# Residue Replacements in a Minibinder against an Aquimarina NTF2 Family Protein

## The Target and the Starting Design

The target was a nuclear transport factor 2 (NTF2) family protein from the marine bacterium *Aquimarina*; the sequence used may be one domain of it. Proteins of this family typically fold as a curved sheet packed against helices, enclosing a cavity.

Target sequence: MKNLEKEANRFLDILVAGDVNAVRDIWHPDGTLEFPFSPKGAWSVEGRDNIVDYFEDAFKRKTPEKFESQSALLMADGEHLFMEFKGYLENNKNEKYTNDYCVLFQFKDDKLFKFREFYNTLIREKYEGQ

The starting design was a minibinder of 85 residues.

Starting binder sequence: SESEMTLEELAAYIAKHFPLGGMFDIGGDDDDEDDEDADYAQLLRLFRLRRNKPRKKPGRMSFEDLDGRKYLVVITPEAAYLYIN

Predicted starting complex, target first:
């Protein structure tokens, strides 16, 4: 039996570590990284190769200090997990801040297939400037 | 519609219309850089990374603006395309 919450937390740990090879290993080849509620619209990165490129660039900067799970809800299909968590971050001015996230994870063939992220845009704007 | 563009033109177009969000969205390498310039730089880096890697599948990013218009960016080793619906 697959423990989706354990796998979701493993991906968050990969992000804290900035481990590009681990990103490649956890993602499904046809996976999608999604941001449906950005301030000017929705956007997504489609396919594992493109997602790895996205995180490879992102990891050249700072990574989150840690994430802290607040809740996790396994969906009835046993394939989707909705998780609320806090992220502990630092901007380029060395100001630390906490943000709030909700993510709908989907796993397929024991790989991460969808990461659909909803973040607190007002907090992010205050500390990151957009 | 479909437009073949340079990577610079494509990055500038997308940066003008869409901020990049998420946990790793960039405030910029330079504290004086405005948000559009930071988005441009990030998009251009991503597009160049995708162009320079030998892969069978094209690079793909999708966008939907606040008016519901949909955009698809496709990047191959040979060319970059913007599709608008």
């Amino acid at each position: 039996m697959k423990n989706l919450e354990k796998e979701a937390n493993r991906f968050l740990d990969i992000l804290v570590a900035g481990d590009v090879n681990a990103v490649r290993d956890i993602w499904h080849p046809d996976g999608t990284l999604e941001f449906p509620f950005s301030p000017k619209g929705a956007w997504s990165v489609e396919g594992r190769d493109n997602i790895v490129d996205y995180f490879e660039d992102a990891f050249k900067r700072k990574t989150p200090e840690k994430f802290e799970s607040q809740s996790a809800l396994l969906m009835a299909d046993g394939e989707h997990l909705f998780m609320e968590f806090k992220g502990y971050l630092e901007n380029n001015k060395n100001e630390k801040y906490t943000n709030d996230y909700c993510v709908l994870f989907q796993f397929k063939d024991d790989k991460l297939f969808k990461f659909r992220e909803f973040y607190n845009t007002l907090i992010r704007e205050k500390y990151e400037g957009q | 519609s479909e437009s073949e563009m340079t990577l610079e033109e494509l990055a500038a177009y997308i940066a003008k219309h869409f901020p990049l969000g998420g946990m790793f969205d960039i405030g910029g390498d330079d504290d004086d850089e405005d948000d559009e310039d930071a988005d441009y730089a990030q998009l251009l880096r991503l597009f160049r990374l995708r162009r320079n890697k030998p892969r069978k599948k094209p690079g793909r990013m999708s966008f939907e603006d606040l008016d519901g218009r949909k955009y698809l960016v496709v990047i191959t080793p040979e060319a970059a395309y913007l599709y608008i619906n």

The structures and outcomes below were all computed, not measured: each judgement on binding came from how a structure prediction model rated the modelled interface.

The modelled site combined three surfaces. The first was greasy and aromatic, including target residues Leu15, Phe55, Phe59, Phe67, Phe85, Tyr101 and Phe115. The second was an acidic helical face with Asp49, Asp53, Glu56 and Asp57. The third was the strand from Ala42 to Glu46. The binder placed a loop, residues 19 to 31, on the greasy surface, with Met23 and Phe24 at its centre. Its second helix and the following loop brought basic residues to the acidic face, and its second strand, residues 60 to 64, paired with the target strand.

## Arg45Leu

Arg45 lay on the binder's second helix, where it rested against target Asp57 and formed a salt bridge with it. The first candidate put leucine there. Once Arg45Leu was made, the predicted interaction with the target was undermined, and the starting design remained the baseline. The model did not settle on a reliable placement for this candidate, so its new contacts could not be read. Leucine carries no charge to pair with Asp57, which may have contributed.

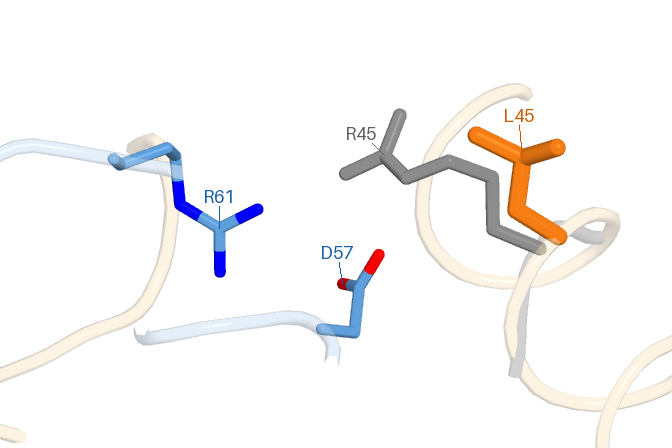
Close-up of Arg45Leu, with the old side chain in gray, the new one in orange and target residues Asp57 and Arg61 in blue. In every panel, a dashed line is a polar contact in that particular model; the text counts only contacts that most of the models share.

## Asp25Asn + Lys53Arg

Asp25, in the binder's central loop, made a salt bridge and a backbone hydrogen bond to target Arg124. Lys53, in the loop after the second helix, formed salt bridges with target Asp53 and Glu56. The candidate changed both. Note on Asp25Asn + Lys53Arg: predicted binding went up, and the pair became the new baseline. Asn25 kept the backbone hydrogen bond to Arg124 and gained a side-chain hydrogen bond to target Tyr54, while Arg53 kept both salt bridges. The new polar contact may have offset the lost charge pairing, but the two replacements were not separated.

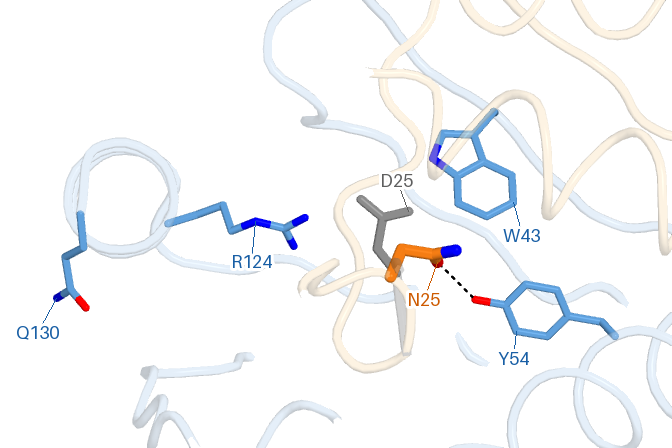
Close-up of Asp25Asn, with target residues Trp43, Tyr54, Arg124 and Gln130.

## Arg45Phe

This candidate returned to binder Arg45 and its salt bridge with target Asp57, now offering an aromatic ring. Flag on Arg45Phe: possible affinity loss, and a large one by prediction. The baseline was kept. Phe45 still lay against Asp57, but the salt bridge was gone. As with leucine, the missing positive charge is a plausible reason: contact alone did not appear to replace it.

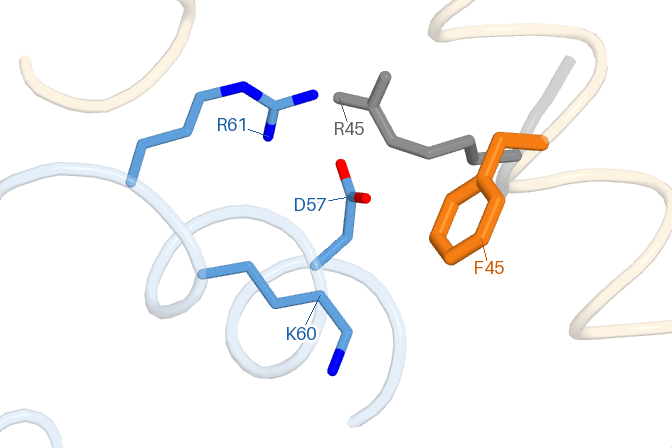
Close-up of Arg45Phe, with target residues Asp57, Lys60 and Arg61.

## Met23Phe

Met23 reached from the binder's loop to target Phe67, Phe85, Tyr101 and Glu117, and its backbone hydrogen-bonded to Glu117. The candidate exchanged this flexible side chain for a ring. The Met23Phe entry read as a binder likely looser than the baseline, by prediction, and it was not carried forward. Phe23 touched Leu15, Phe67, Tyr101, Phe115 and Glu117, but lost Phe85 and the backbone hydrogen bond. Neighbouring Asn25 also lost its hydrogen bonds to Tyr54 and Arg124. The rigid ring may have suited this crowded pocket less well than methionine.

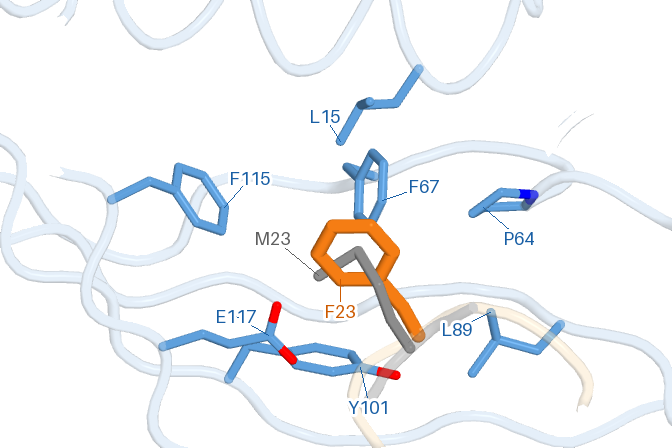
Close-up of Met23Phe, with target residues Leu15, Pro64, Phe67, Leu89, Tyr101, Phe115 and Glu117.

## Ser3Thr

Ser3 sat on the binder's first strand, away from the target. The replacement added one methyl group. It was binding to the target that was assessed for the Ser3Thr variant, and the variant was predicted to bind more strongly than the baseline. It was therefore carried forward. Thr3 made no lasting contact with the target either, so the interface does not explain the gain.

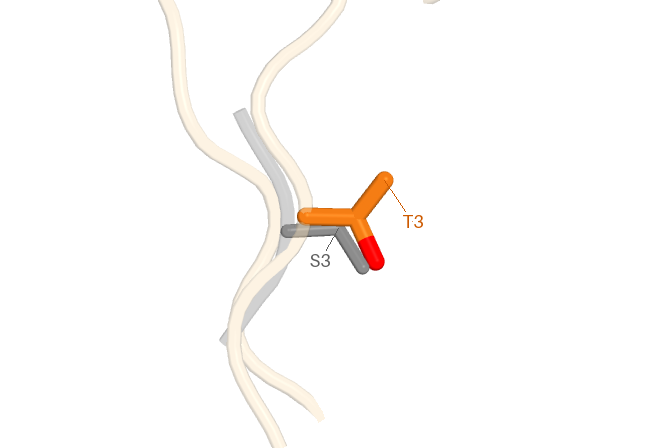
Close-up of Ser3Thr, with no target residue close enough to be drawn.

## Asn25Trp + Asp30Gln

Binder Asn25 held hydrogen bonds to target Tyr54 and Arg124, the latter through its backbone. Asp30, further along the loop, came only marginally near target Lys93. Both were replaced. Relative to the baseline, Asn25Trp + Asp30Gln was predicted to be detrimental to binding the target, and the baseline stood. Trp25 lay against Trp43 and Tyr54 and kept the backbone bond to Arg124, but the side-chain hydrogen bond disappeared. Gln30 stayed at the margin. Binder Ile26 lost contact with Asn91 and Tyr97, perhaps because the large tryptophan disturbed the loop.

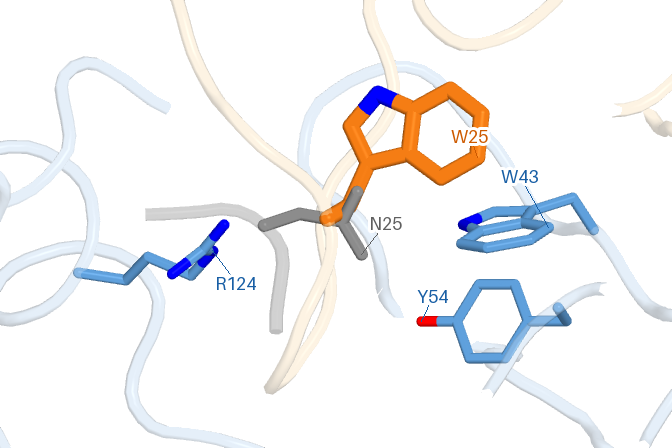
Close-up of Asn25Trp, with target residues Trp43, Tyr54 and Arg124.

## Gly21Ile + Arg60Gln

Gly21 lay in the binder's loop, marginally close to target Phe35, Trp43, Tyr119 and Arg124. Arg60, on the second strand, paired with target Glu46 through both backbone hydrogen bonding and a salt bridge. Once Gly21Ile + Arg60Gln was made, the predicted interaction with the target was badly undermined, and the candidate was set aside. No dependable placement emerged, so neither new side chain could be assigned contacts. Glutamine cannot supply the charge that faced Glu46, but the added bulk at position 21 may have mattered as much.

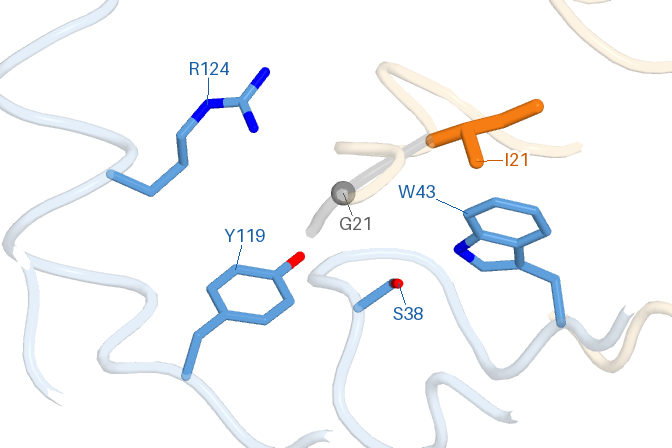
Close-up of Gly21Ile, the variant laid onto the earlier design's pose, with target residues Ser38, Trp43, Tyr119 and Arg124.

## Met23Lys

Met23 still occupied the pocket formed by target Phe67, Phe85 and Tyr101, beside Glu117. This candidate gave it a charged side chain. Note on Met23Lys: predicted binding went down, by a large margin, and the baseline was unchanged. The binder moved on the target, and Lys23 retained only a backbone hydrogen bond, now to Arg124. Binder Phe24 lost Ala58, Phe59 and Pro64. A likely reason is that a charged group is poorly accommodated among aromatic side chains.

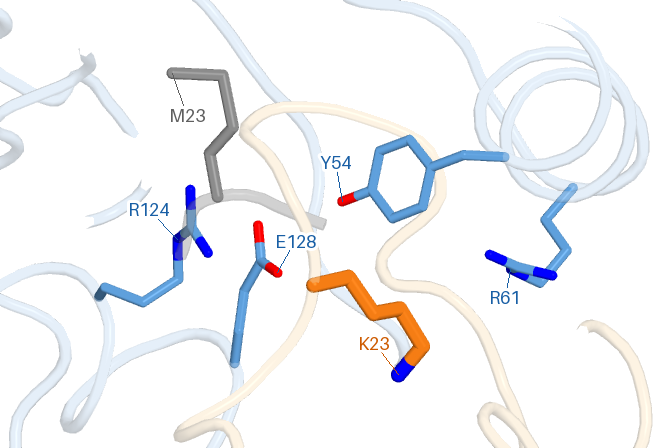
Close-up of Met23Lys, the old binder laid onto the new pose, with target residues Tyr54, Arg61, Arg124 and Glu128.

## Met23Phe, Repeated

Phenylalanine was placed at position 23 again, this time in the baseline containing Thr3. Met23's contacts were as before: target Phe67, Phe85, Tyr101 and Glu117. Flag on Met23Phe: possible affinity loss, this time predicted to be large. Methionine was retained. Phe23 now kept the backbone hydrogen bond to Glu117 and reached Leu15 and Phe115, but again missed Phe85. Asn25 lost its hydrogen bond to Tyr54, and Ile26 lost Asn91 and Tyr97. The result again fitted a ring that this pocket accommodated poorly.

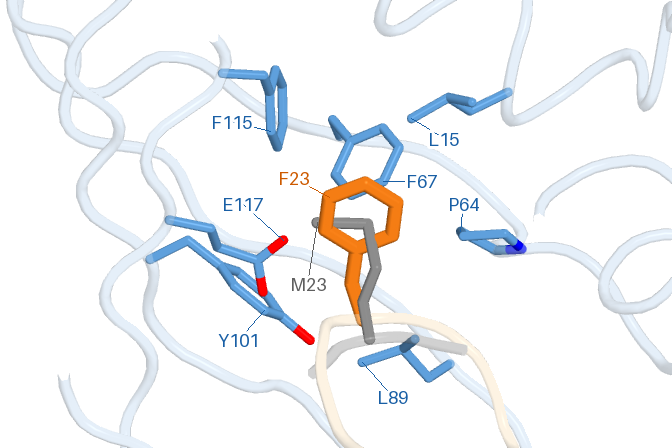
Close-up of Met23Phe in the later baseline, with target residues Leu15, Pro64, Phe67, Leu89, Tyr101, Phe115 and Glu117.

## His17Arg

His17, on the binder's first helix, was only marginally near target Lys40. Arginine took its place. The His17Arg entry read as a binder likely tighter than the baseline, by prediction, and the replacement was carried forward. Arg17 was no closer to Lys40, and two hydrogen bonds elsewhere were lost, from Ile26 to Tyr127 and from Asp29 to Asn92. The contacts therefore leave the gain unexplained.

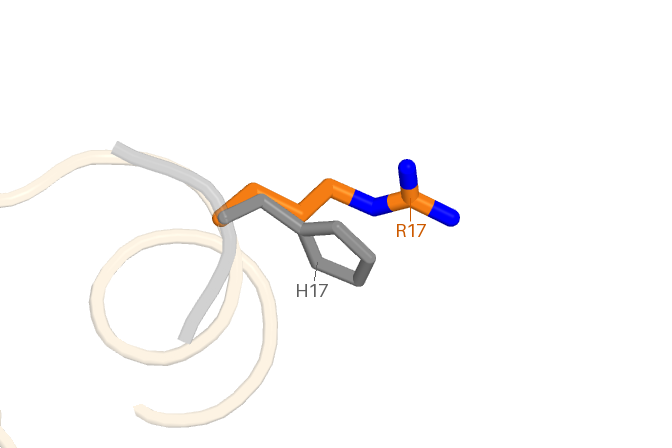
Close-up of His17Arg, with no target residue close enough to be drawn.

## Arg50His

Arg50, near the end of the binder's second helix, lay against target Asn50 and hydrogen-bonded to it. The candidate shortened this side chain to an imidazole ring. It was again binding to the target that was assessed, and the Arg50His variant was predicted to bind more strongly than the baseline. It became the new baseline. His50 touched both Asn50 and Asp53 and hydrogen-bonded to Asp53. The broader contact across these two residues may have helped.

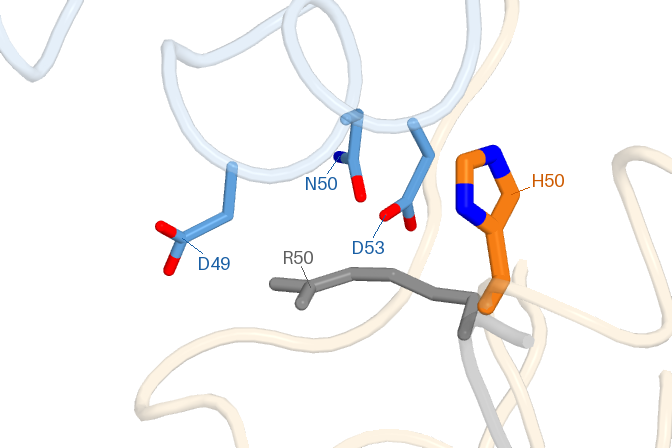
Close-up of Arg50His, with target residues Asp49, Asn50 and Asp53.

## Asp35Asn + Phe63Ile

Asp35, on the binder's second helix, came marginally near target Glu128, while Phe63, on the second strand, lay against target Trp43. Both were changed. Relative to the baseline, Asp35Asn + Phe63Ile was predicted to be neutral for binding the target, and the baseline was left as it was. Asn35 gained contact and a hydrogen bond with Glu128. Ile63 only grazed Ala42 and Trp43, and the backbone pairing between Arg60 and Glu46 was lost. A gain at one position may have balanced a loss at the other.

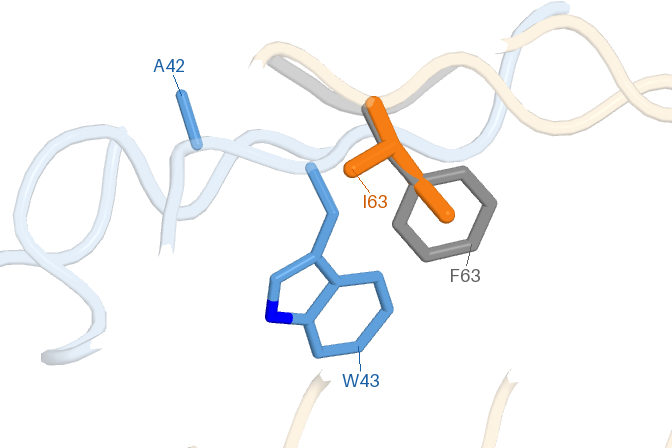
Close-up of Phe63Ile, with target residues Ala42 and Trp43.

## Asp37Glu

Asp37 belonged to the binder's second helix but had no lasting contact with the target. Glutamate preserved its charge on a longer side chain. Once Asp37Glu was made, the predicted interaction with the target was undermined, and the candidate was dropped. Glu37 also stayed clear of the target. Elsewhere, Ile26 lost Leu89 and Asn91, and Gly21 lost its hydrogen bond to Arg124, but nothing at position 37 explains these changes.

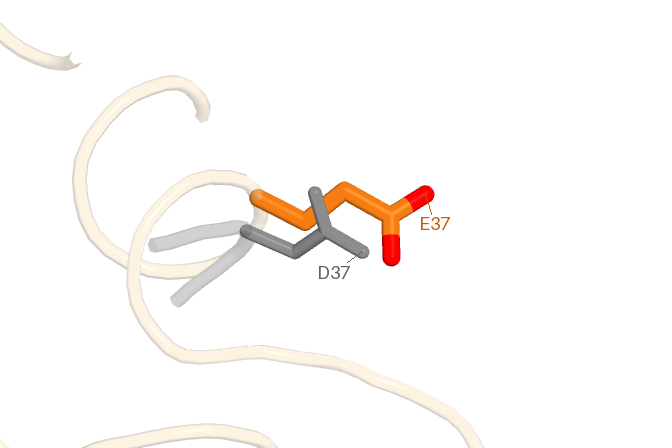
Close-up of Asp37Glu, with no target residue close enough to be drawn.

## Asp30Asn

Asp30, in the binder's loop, lay at the margin of target Asn92 and Lys93. The candidate removed its charge while nearly preserving its size. Note on Asp30Asn: predicted binding went down, by a large margin, and aspartate was kept. Asn30 had no lasting contact, although neighbouring Asp31 gained a salt bridge with Lys93. Phe24 lost Tyr54, and Met23 lost its side-chain contact with Glu117. Loss of negative charge near Lys93 may have contributed, but the contacts do not account for so large a drop.

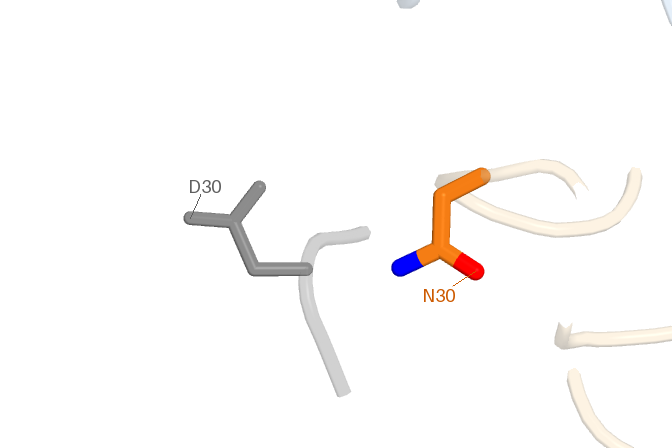
Close-up of Asp30Asn, the old binder laid onto the new pose, with no target residue close enough to be drawn.

## Leu20Ile + Phe24Leu

Leu20 rested on target Trp43. Phe24, also in the binder's loop, filled a greasy patch made by target Leu15, Tyr54, Phe55, Ala58, Phe59 and Pro64. Both were replaced by aliphatic residues. Flag on Leu20Ile + Phe24Leu: possible affinity loss, by prediction. The baseline persisted. Ile20 still met Trp43, but Leu24 reached only Phe55, Ala58 and Pro64. The smaller side chain probably filled the patch less completely, though the pair was not separated.

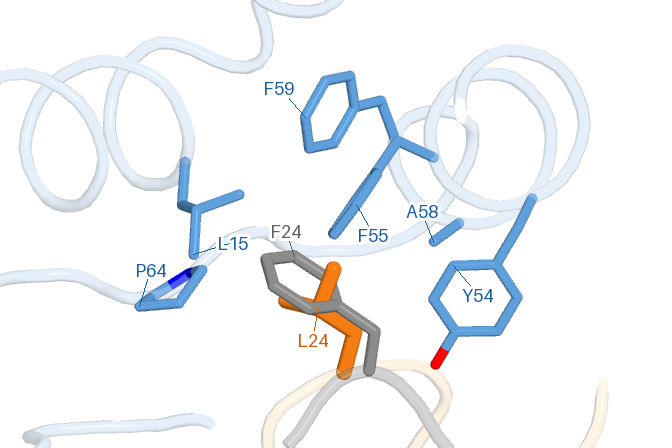
Close-up of Phe24Leu, with target residues Leu15, Tyr54, Phe55, Ala58, Phe59 and Pro64.

## Lys57His

Lys57, in the loop before the binder's second strand, formed a salt bridge with target Asp30. Histidine was substituted. The Lys57His entry read as a binder likely much looser than the baseline, by prediction, and lysine stayed. His57 made no lasting contact with the target. Histidine is shorter and mostly uncharged at neutral pH, so the lost salt bridge is a plausible reason.

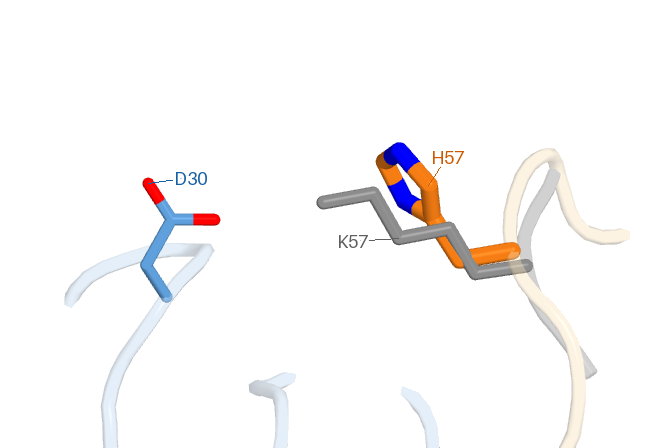
Close-up of Lys57His, with target residue Asp30.

## Glu2Arg + His50Phe

Glu2, on the binder's first strand, had no lasting contact with the target. His50 touched target Asn50 and Asp53 and hydrogen-bonded to Asp53. The candidate changed both. Binding to the target was what was assessed, and the Glu2Arg + His50Phe variant was predicted to bind more strongly than the baseline. Both replacements were carried forward. Arg2 remained away from the target. Phe50 lost the hydrogen bond but still lay against Asn50 and Asp53, and binder Lys56 gained a backbone hydrogen bond to Asp49. Preserved ring contact may have helped, but neither replacement can be credited alone.

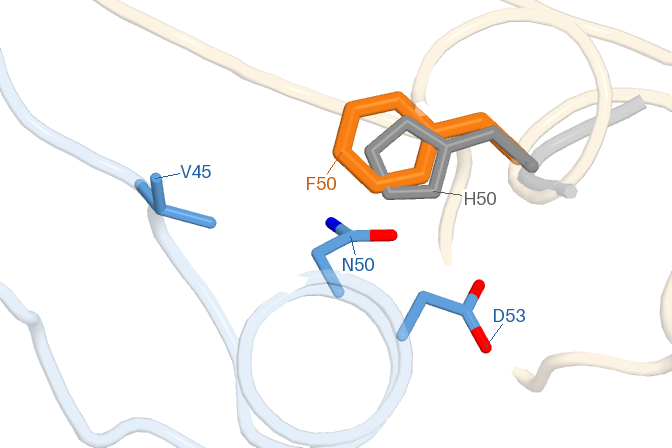
Close-up of His50Phe, with target residues Val45, Asn50 and Asp53.

## Arg17Tyr + Gly27His

Arg17 was still only marginally near target Lys40, and Gly27, in the binder's loop, was similarly placed near target Asn91 and Tyr127. Both were replaced. Relative to the baseline, Arg17Tyr + Gly27His was predicted to be detrimental to binding the target, and neither was retained. Tyr17 came no closer. His27 gained hydrogen bonds to Asn92 and Glu128 and lay against Glu128, yet Phe24 lost Tyr54 and Ile26 lost Leu89. The bulk added in place of glycine may have disturbed the loop.

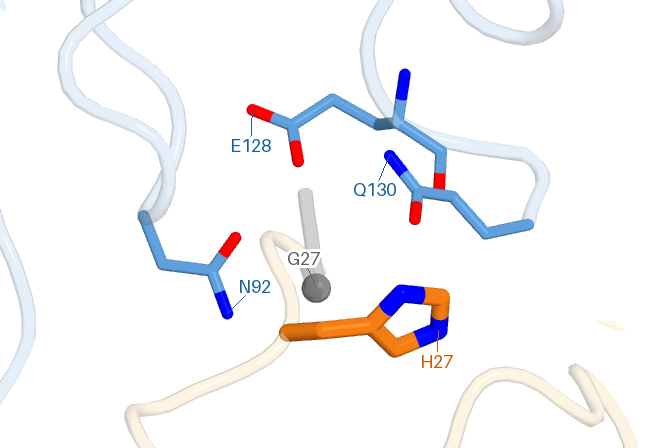
Close-up of Gly27His, with target residues Asn92, Glu128 and Gln130.

## Phe24Trp + Asn25Met

Phe24 still filled the patch around target Phe55 and Phe59, and Asn25 contacted target Trp43, Tyr54 and Arg124. The candidate enlarged the first side chain and made the second nonpolar. Once Phe24Trp + Asn25Met was made, the predicted interaction with the target was undermined, and the baseline was retained. The binder settled differently: Trp24 kept only Leu15, Met25 made marginal contacts, and Met23 lost Phe67, Phe85 and Tyr101. Tryptophan may have been too large for the patch, although the loss of Asn25 could equally have contributed.

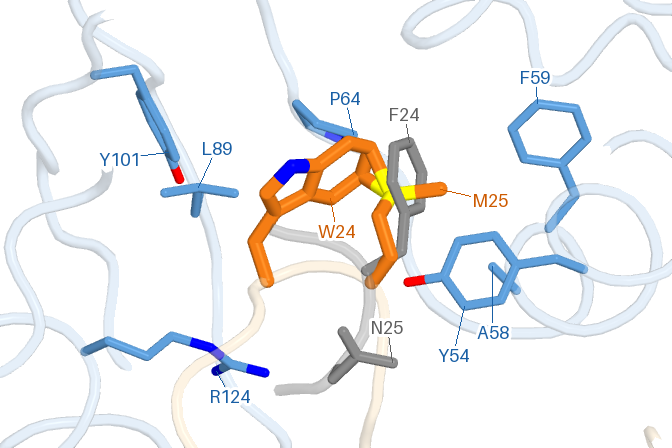
Close-up of Phe24Trp + Asn25Met, with target residues Tyr54, Ala58, Phe59, Pro64, Leu89, Tyr101 and Arg124.

## The Final Design

The best design overall was the candidate carrying Glu2Arg + His50Phe. Relative to the start, it contained Glu2Arg, Ser3Thr, His17Arg, Asp25Asn, Arg50Phe and Lys53Arg, and it was predicted to bind far more strongly.

Final binder sequence: SRTEMTLEELAAYIAKRFPLGGMFNIGGDDDDEDDEDADYAQLLRLFRLFRNRPRKKPGRMSFEDLDGRKYLVVITPEAAYLYIN

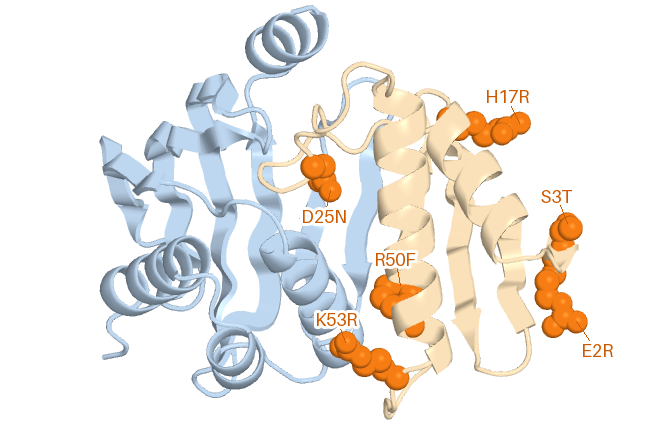
The whole final complex, with the target in pale blue, the binder in pale orange and the side chains that differ from the start as orange spheres.

## What This Target Wants from a Binder

The predictions favored a binder loop that filled the greasy surface precisely. Position 23 favored methionine: phenylalanine was disfavored twice, and lysine strongly. At position 24, phenylalanine was favored over leucine and tryptophan, although both alternatives were modelled alongside other replacements. Asparagine at position 25 suited Tyr54 and Arg124, with the same reservation about paired changes. Ile26 added nonpolar contact near Leu89 and Tyr97, but was never itself varied.

Against the acidic face, the predictions favored positive charge at positions 45 and 57, opposite Asp57 and Asp30. Arginine at position 53 kept the salt bridges with Asp53 and Glu56, though its own effect was not isolated. Position 50 differed: an aromatic ring against Asn50 and Asp53 was compatible with predicted gains, clearest for histidine, which was modelled alone.

Along the strand, Arg60 and Phe63 met Glu46 and Trp43, but their separate contributions remain unresolved. In the loop, the predictions favored keeping Asp30, and advised caution about adding bulk at glycines 21 and 27. Finally, replacements at positions 3, 17 and 37 shifted the predictions with little or no direct contact, so such positions are better judged by modelling each replacement than by contacts alone.